# Sixteen Neighbours of a Catalytic Cysteine: Designing a Minibinder for Glutathione Peroxidase

Let me begin with a single residue, C36. It sits in a loop of the target, a bacterial glutathione peroxidase, and in this enzyme family the cysteine at this position does the chemistry on peroxides. Around it lie G37 and F38, then Q70 and W124, and further out a basic stretch that includes R139 and R144.

The target chain read: MTTLHDFTATTLDGREQPLSAYAGKVVLVVNTASQCGFTPQYEGLEQLWRDFKQEGFVVLGFPCDQFGHQEPGTEEEIADFCSRNYGVTFPMFEKVDVNGPGAHPLWAWLRGERSGVMGDAIKWNFTKFLVGRDGRVIRRFAPRTAPAQLAGSIESALAHDEAPGHVG

The binder was a 63-residue minibinder, a short loop leading into two helices, and it began as: NEGEETPKSKIEIKILMKLDKILKMLEAIGEESPKVKKAIKIVKRLIFIAGKIFYQQDLAEMQ

Predicted complex (target, then binder):
């Protein structure tokens, strides 16, 4: 069975990052844009990251220019924007396509993994996918859903994967 | 559940997607024309403003 951990993505600074590095963590995967009316969501995403990172949570941001051409810049410009305007410290990746034949394999997989109500295509900037510690997609959240509204789902995902057992 | 598209959310995203379709059509015509270039700037601004309004309304409703 394919999970998040079977994919590799390129960081903003151009390094190949196997997503197996996030095994055992609850992961929020988000497509982002710097020039969107939803761009203030970076503040809430950073807050979720800071609130939960010590419990095994991480946010992965993927810049995408496919919606309104609202991420036109280079990776260097994107990194600068995120740092200077929103103090983003969670992992950011190279700009990707999320729809169409050129979509990054991770995003093609995410779209296909939600059975039921999530639909196939990514509809706008700041679509979110919550992924469990086992790399399976738990839920998809709509573009305009504020990050703070995800806190309960994140807490539930973190608690499910902390069952007592052998400490490694 | 939370995060699912509500009827309001679907309408708002549909508006943004239609504006984006117009933007793509203008770009296909050609950015060399001064009138087309101006129309592209206007549509990009409308997409930004609409998104901002939609998100701000959602935040206000959350209280």

Every structure and every outcome you will hear about was computed; nothing was measured at the bench.

In the starting model, helix 1 of the binder laid I13 and L16 against W124, and E12 paired with R144. Helix 2 set I47 on W124, F48 on the loop around C36, and Y55 on F38. The N-terminal loop lay near R139. Changes were tried one at a time, each on the current lead.

## 1. K10E

The first change was K10E, on helix 1 of the binder. If it were made, predicted binding would probably be untouched, so the starting design remained the current lead.

K10 had made no steady contact with the target. E10 rested against M118, and elsewhere the binder's D58 and E61 picked up polar contacts with A146 and R144. The likely reason for so little effect is that M118 offers a carboxylate no charge to pair with.

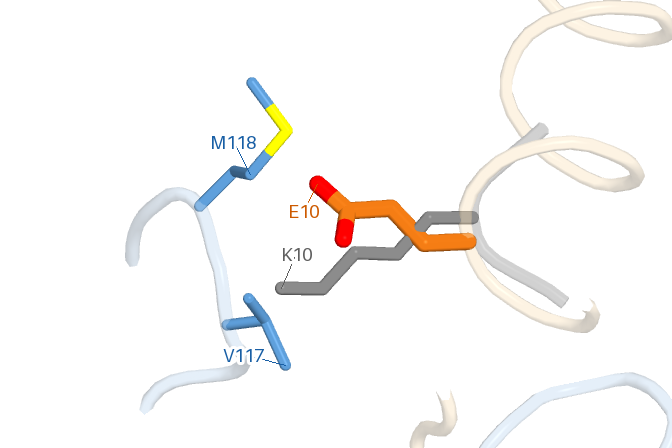
Close-up of K10E with target residues V117 and M118; the old side chain is gray, the new one orange and the target's residues blue. Each close-up shows one of several predicted models, with close polar atoms joined by dashes; some don't hold up in repeat predictions, and the text doesn't count them.

## 2. G51E

Next came G51E, in the middle of helix 2 and facing the target's cysteine loop. This variant was worth a look, because it was predicted to improve binding to the target. It became the current lead.

G51 had only grazed G37 and F38. E51 lay against C36, G37 and F38, and its side chain hydrogen-bonded to the backbone of G37 and to Q70 and W124. The binder's I13 gave up its contacts with F38 and W124 in the same model. D58 and E61 again gained polar contacts, much as they had in the K10E variant, so those gains alone are a weak explanation. More plausibly, a side chain with both reach and charge filled a spot where glycine had offered neither.

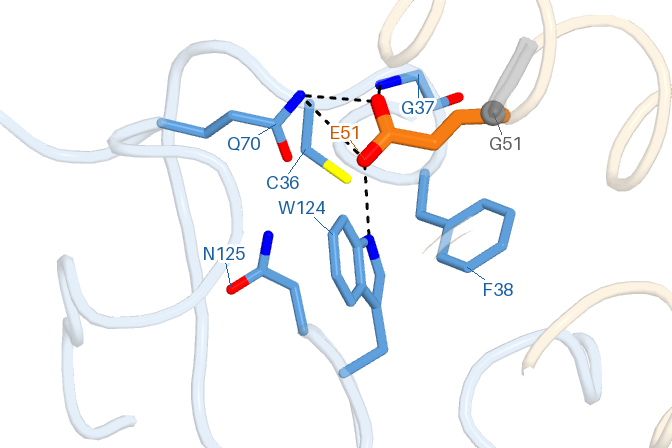
Close-up of G51E with target residues C36, G37, F38, Q70, W124 and N125.

## 3. E2Y

We moved to the N-terminal loop for E2Y. Grafted onto the current lead, it was predicted to leave the grip on the target unchanged, and it was not carried forward.

In the lead, E2 reached R139 through its own backbone, not its side chain. Y2 came only loosely near R139 and R140. Since the glutamate side chain had not been holding anything in that model, replacing it probably cost little.

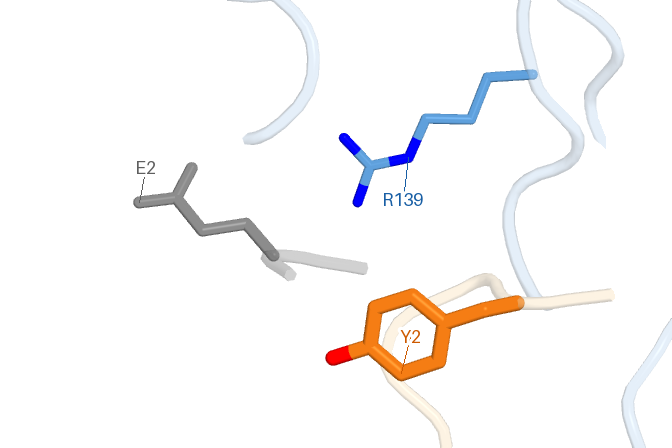
Close-up of E2Y with target residue R139, the old binder laid onto the new pose.

## 4. I47R

I47R changed a helix 2 residue that rested on W124. Against the current lead, this variant likely lost on binding, and by a large predicted margin. I47 stayed.

On paper the arginine looked busy. R47 kept its contact with W124, added G68 and Q70, and hydrogen-bonded to the backbone of G68. Nearby, though, the binder's L23 let go of G68 and E27 lost its hydrogen bond to H69. A reasonable inference is that a greasy side chain suits the face of W124 better than a charged one, whatever new contacts the arginine finds.

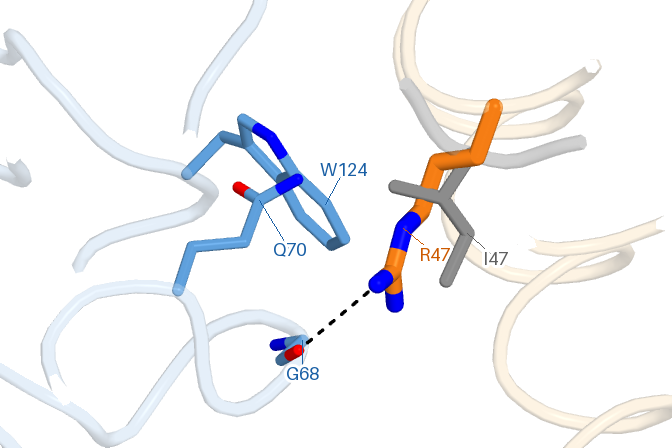
Close-up of I47R with target residues G68, Q70 and W124.

## 5. F54V

Further along helix 2, the change was F54V. If it were made, predicted binding would probably be untouched, and the current lead stood.

F54 had made only light contact with F38 and R144, while V54 settled more firmly against both. The binder's E4 also formed a salt bridge with R139. Both side chains are hydrophobic, which may be why the model was indifferent to the loss of the ring.

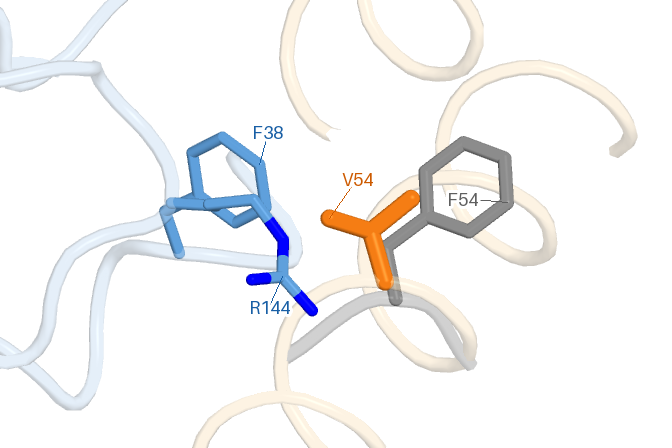
Close-up of F54V with target residues F38 and R144.

## 6. I13L

I13L was a small change on helix 1, one aliphatic residue for another of the same size. It was worth a look, even though it was not predicted to move binding to the target. The lead kept its isoleucine.

I13 had touched K123 and P143. L13 kept both and added M118. With size and greasiness essentially the same, a tie is about what one would expect.

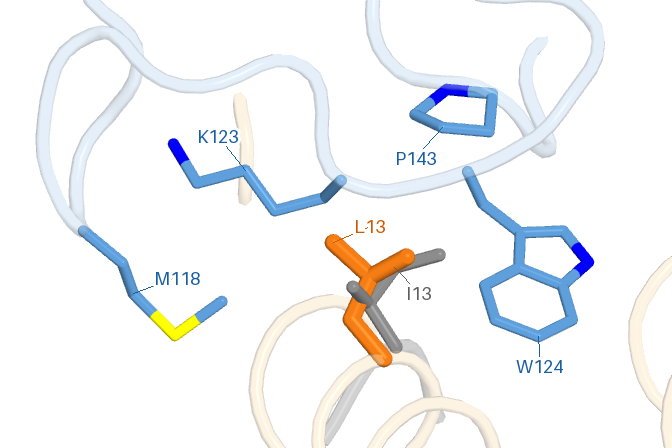
Close-up of I13L with target residues M118, K123, W124 and P143.

## 7. E51P

Then back to position 51, with E51P. Grafted onto the current lead, it was predicted to loosen the grip on the target, so E51 was retained.

P51 still lay against C36, G37 and F38. What vanished were the hydrogen bonds to the backbone of G37 and to Q70 and W124. K52 and Y55 of the binder gained contacts with G37 and P40, apparently without making up the difference. The loss of the acidic group is the likeliest explanation.

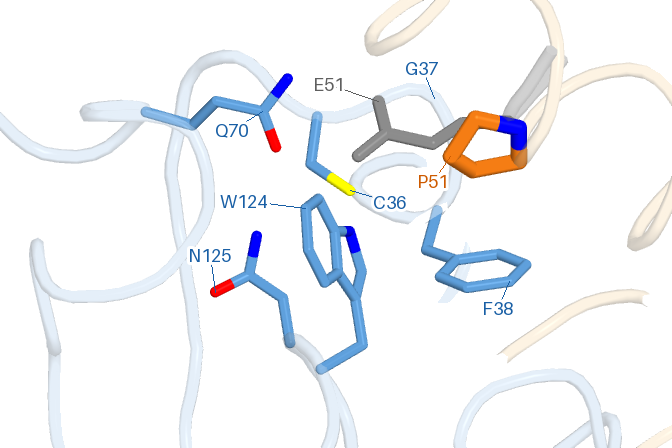
Close-up of E51P with target residues C36, G37, F38, Q70, W124 and N125.

## 8. E51I

The same position was tried with an aliphatic residue, E51I. Against the current lead, this variant likely lost on binding, and the predicted drop was large. E51 stayed again.

Here the model could not settle on a dependable placement for the binder, so there are no new contacts to interpret. What we can say is that isoleucine has no charge and cannot hydrogen-bond through its side chain, so it could not have replaced what E51 was doing.

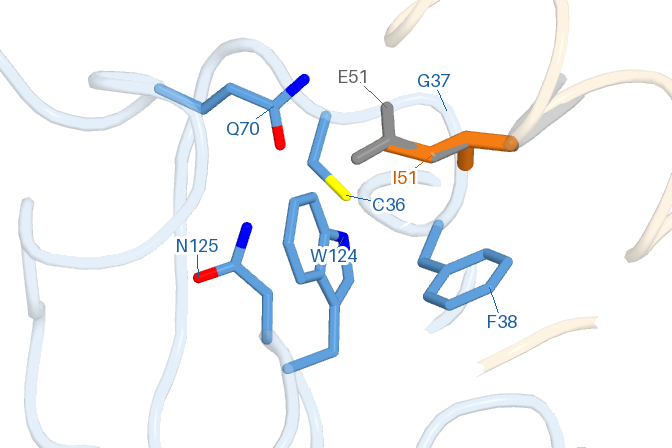
Close-up of E51I with target residues C36, G37, F38, Q70, W124 and N125, the variant laid onto the earlier design's pose.

## 9. D58S

D58S was next, on helix 2 beside R144. If this change were made, binding would probably be improved, according to the prediction. It was carried forward, joining G51E in the current lead.

The contacts make this a puzzle. D58 had a salt bridge with R144 and hydrogen bonds to the backbone of A146 and to Q149. S58 kept only its packing on R144 and a hydrogen bond to that residue's backbone. By count the serine did less, so the contacts don't explain the gain. One possibility is that R144 had acidic partners to spare, with E12 and E61 of the binder also close by.

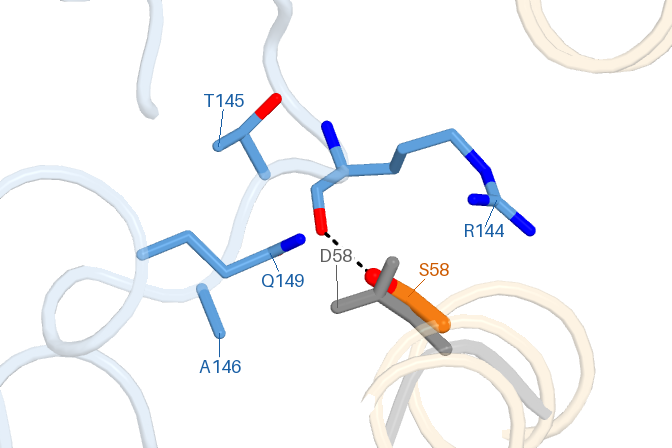
Close-up of D58S with target residues R144, T145, A146 and Q149.

## 10. E51Q

With the serine in place, position 51 was revisited with E51Q. The variant was worth a look, because it was predicted to impair binding to the target, and severely. The glutamate was kept.

This is the closest comparison we have: nearly the same size and shape, but no negative charge. Q51 still hydrogen-bonded to the backbone of G37 and to Q70, and still touched F38 and W124. It lost its contact with C36 and its hydrogen bond to W124. So much survived that the contacts hardly account for so steep a drop; the missing charge is the best inference.

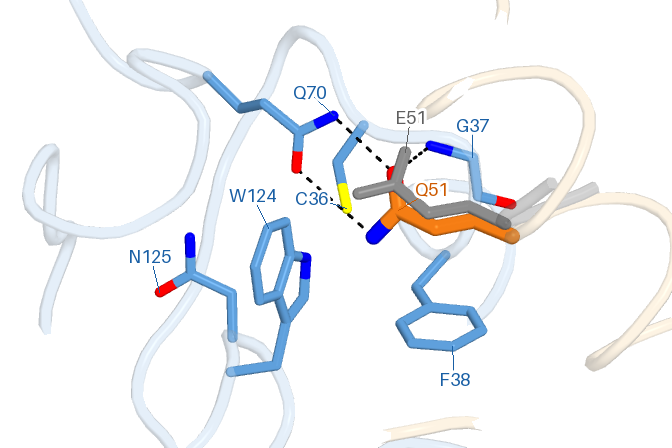
Close-up of E51Q with target residues C36, G37, F38, Q70, W124 and N125.

## 11. M62F

Near the end of helix 2 came M62F. Grafted onto the current lead, it was predicted to leave the grip on the target unchanged, and it was set aside.

M62 had rested on Q149; F62 covered A148 as well. Meanwhile the binder's F54 lost its contact with F38. One hydrophobic side chain replaced another at the rim, and the small gain and loss may simply have offset each other.

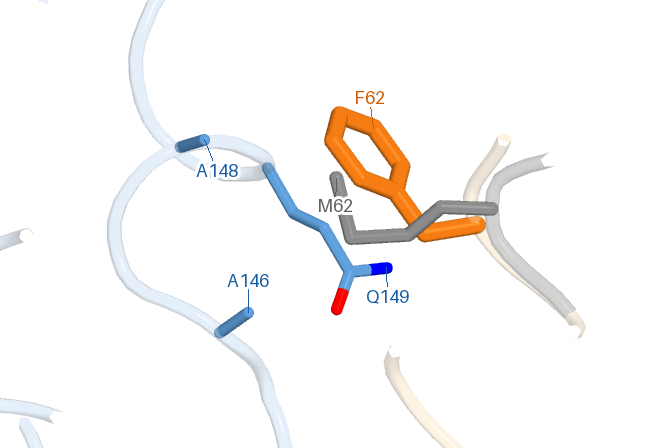
Close-up of M62F with target residues A146, A148 and Q149.

## 12. E4Q

E4Q returned us to the N-terminal loop. Against the current lead, this variant likely tied on binding, and E4 remained.

E4 had formed a salt bridge with R139. Q4, without the charge, only hovered near R139, R140 and A142. Losing a salt bridge at no predicted cost suggests that this one contributed little.

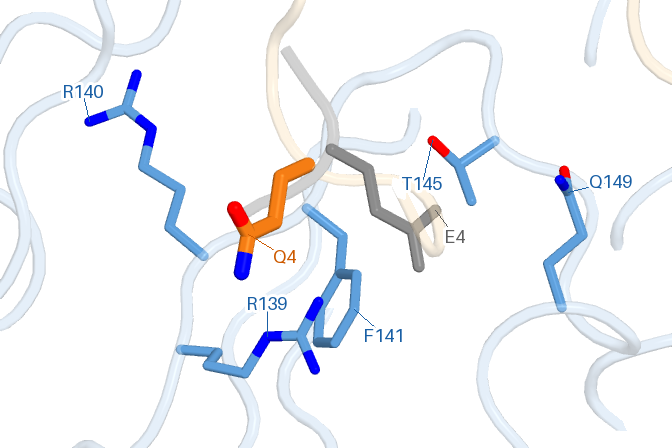
Close-up of E4Q with target residues R139, R140, F141, T145 and Q149.

## 13. K14Y

On helix 1, the change was K14Y. If it were made, predicted binding would probably be untouched, and the lead did not change.

K14 had leaned on M118, and Y14 found no steady partner. Elsewhere the binder's D20 touched F67, and K24 hydrogen-bonded to the backbone of Q66. The lysine's single contact was probably minor to begin with.

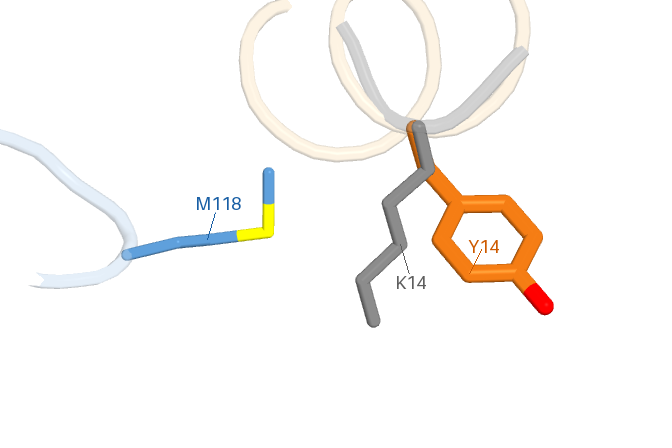
Close-up of K14Y with target residue M118.

## 14. L46I

L46I sat on helix 2, one residue before I47. It was worth a look, though it was not predicted to move binding to the target, and L46 was kept.

Neither side chain touched the target steadily. Around them, K44 of the binder gained a contact with H69 while E27 lost its hydrogen bond to the same residue. A conservative swap away from the interface would be expected to do little.

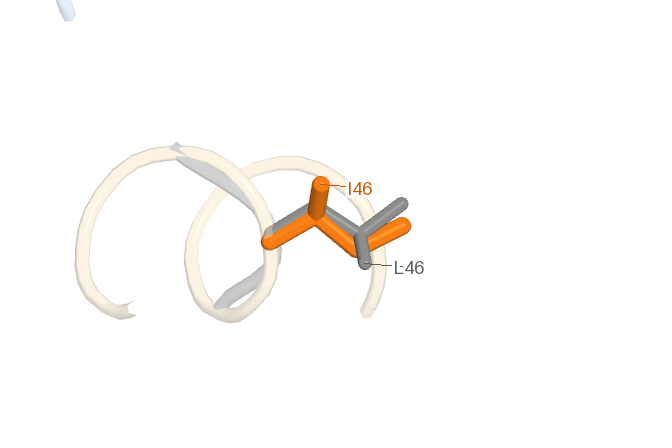
Close-up of L46I, where no target residue is close enough to be drawn.

## 15. E4A

Position 4 was tried once more, with E4A. Grafted onto the current lead, it was predicted to leave the grip on the target unchanged, so E4 stayed.

The salt bridge to R139 disappeared and A4 barely reached that residue. This agrees with the E4Q variant: neither losing the charge nor losing most of the side chain seemed to matter here.

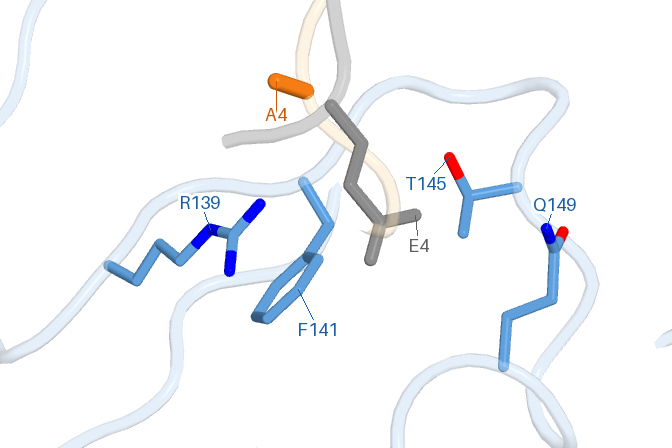
Close-up of E4A with target residues R139, F141, T145 and Q149.

## 16. E2R

Last came E2R, at the second residue of the binder. Against the current lead, it likely tied on binding and was not adopted.

E2 made no steady contact in this lead. R2 came near R114 of the target, placing two positive charges close together. That should be mildly unfavorable, but at a loose chain end the arginine can probably keep its distance.

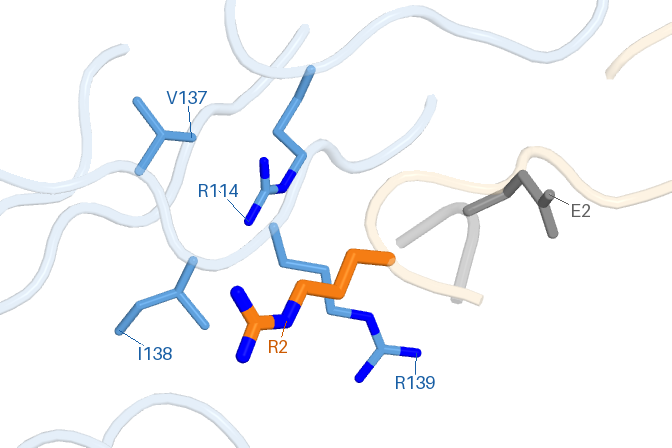
Close-up of E2R with target residues R114, V137, I138 and R139, the old binder laid onto the new pose.

## The design that came out ahead

The overall best was therefore the starting design with two changes, G51E and D58S, and it was predicted to bind far better than the start. Its sequence was: NEGEETPKSKIEIKILMKLDKILKMLEAIGEESPKVKKAIKIVKRLIFIAEKIFYQQSLAEMQ

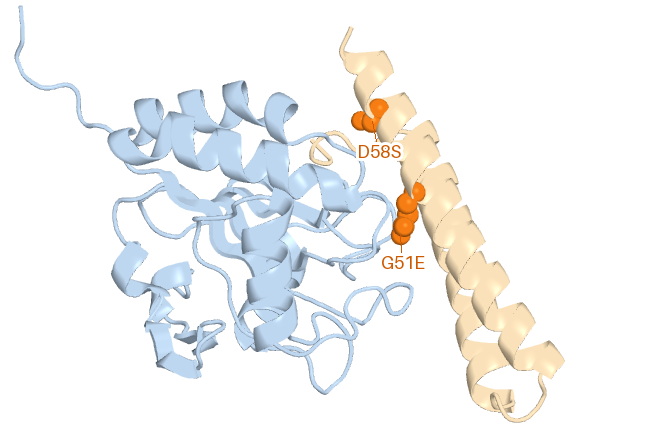
The whole final complex, with the target pale blue, the binder pale orange, and the side chains that differ from the start, G51E and D58S, as orange spheres.

## What this target wants from a binder

The predictions favor, above all, a glutamate at binder position 51, facing C36, G37, F38, Q70 and W124. Glycine, proline, isoleucine and glutamine all ranked below it there. Glutamine is the telling case, because it kept much of the contact and still fell far behind. Negative charge is the one feature all four lacked.

Position 47 favors a greasy side chain against W124; arginine was the only alternative tried, and it was predicted to be much worse. Position 58 favors a small polar serine over aspartate beside R144, though the reason remains uncertain.

Other positions looked forgiving. Positions 13, 54 and 62 accepted a swap between hydrophobic residues, and positions 2, 4, 10, 14 and 46 tolerated every change tried. F48, Y55, L16 and E12 make sensible-looking contacts in the final model, with the C36 loop, F38, W124 and R144 in turn, but they were never varied, so their importance is only presumed.

What to avoid, then, is removing the acid at 51 or putting a charge at 47. And be wary of tallying contacts: the arginine at 47 gained several and was predicted to fail, while the serine at 58 lost several and was predicted to help.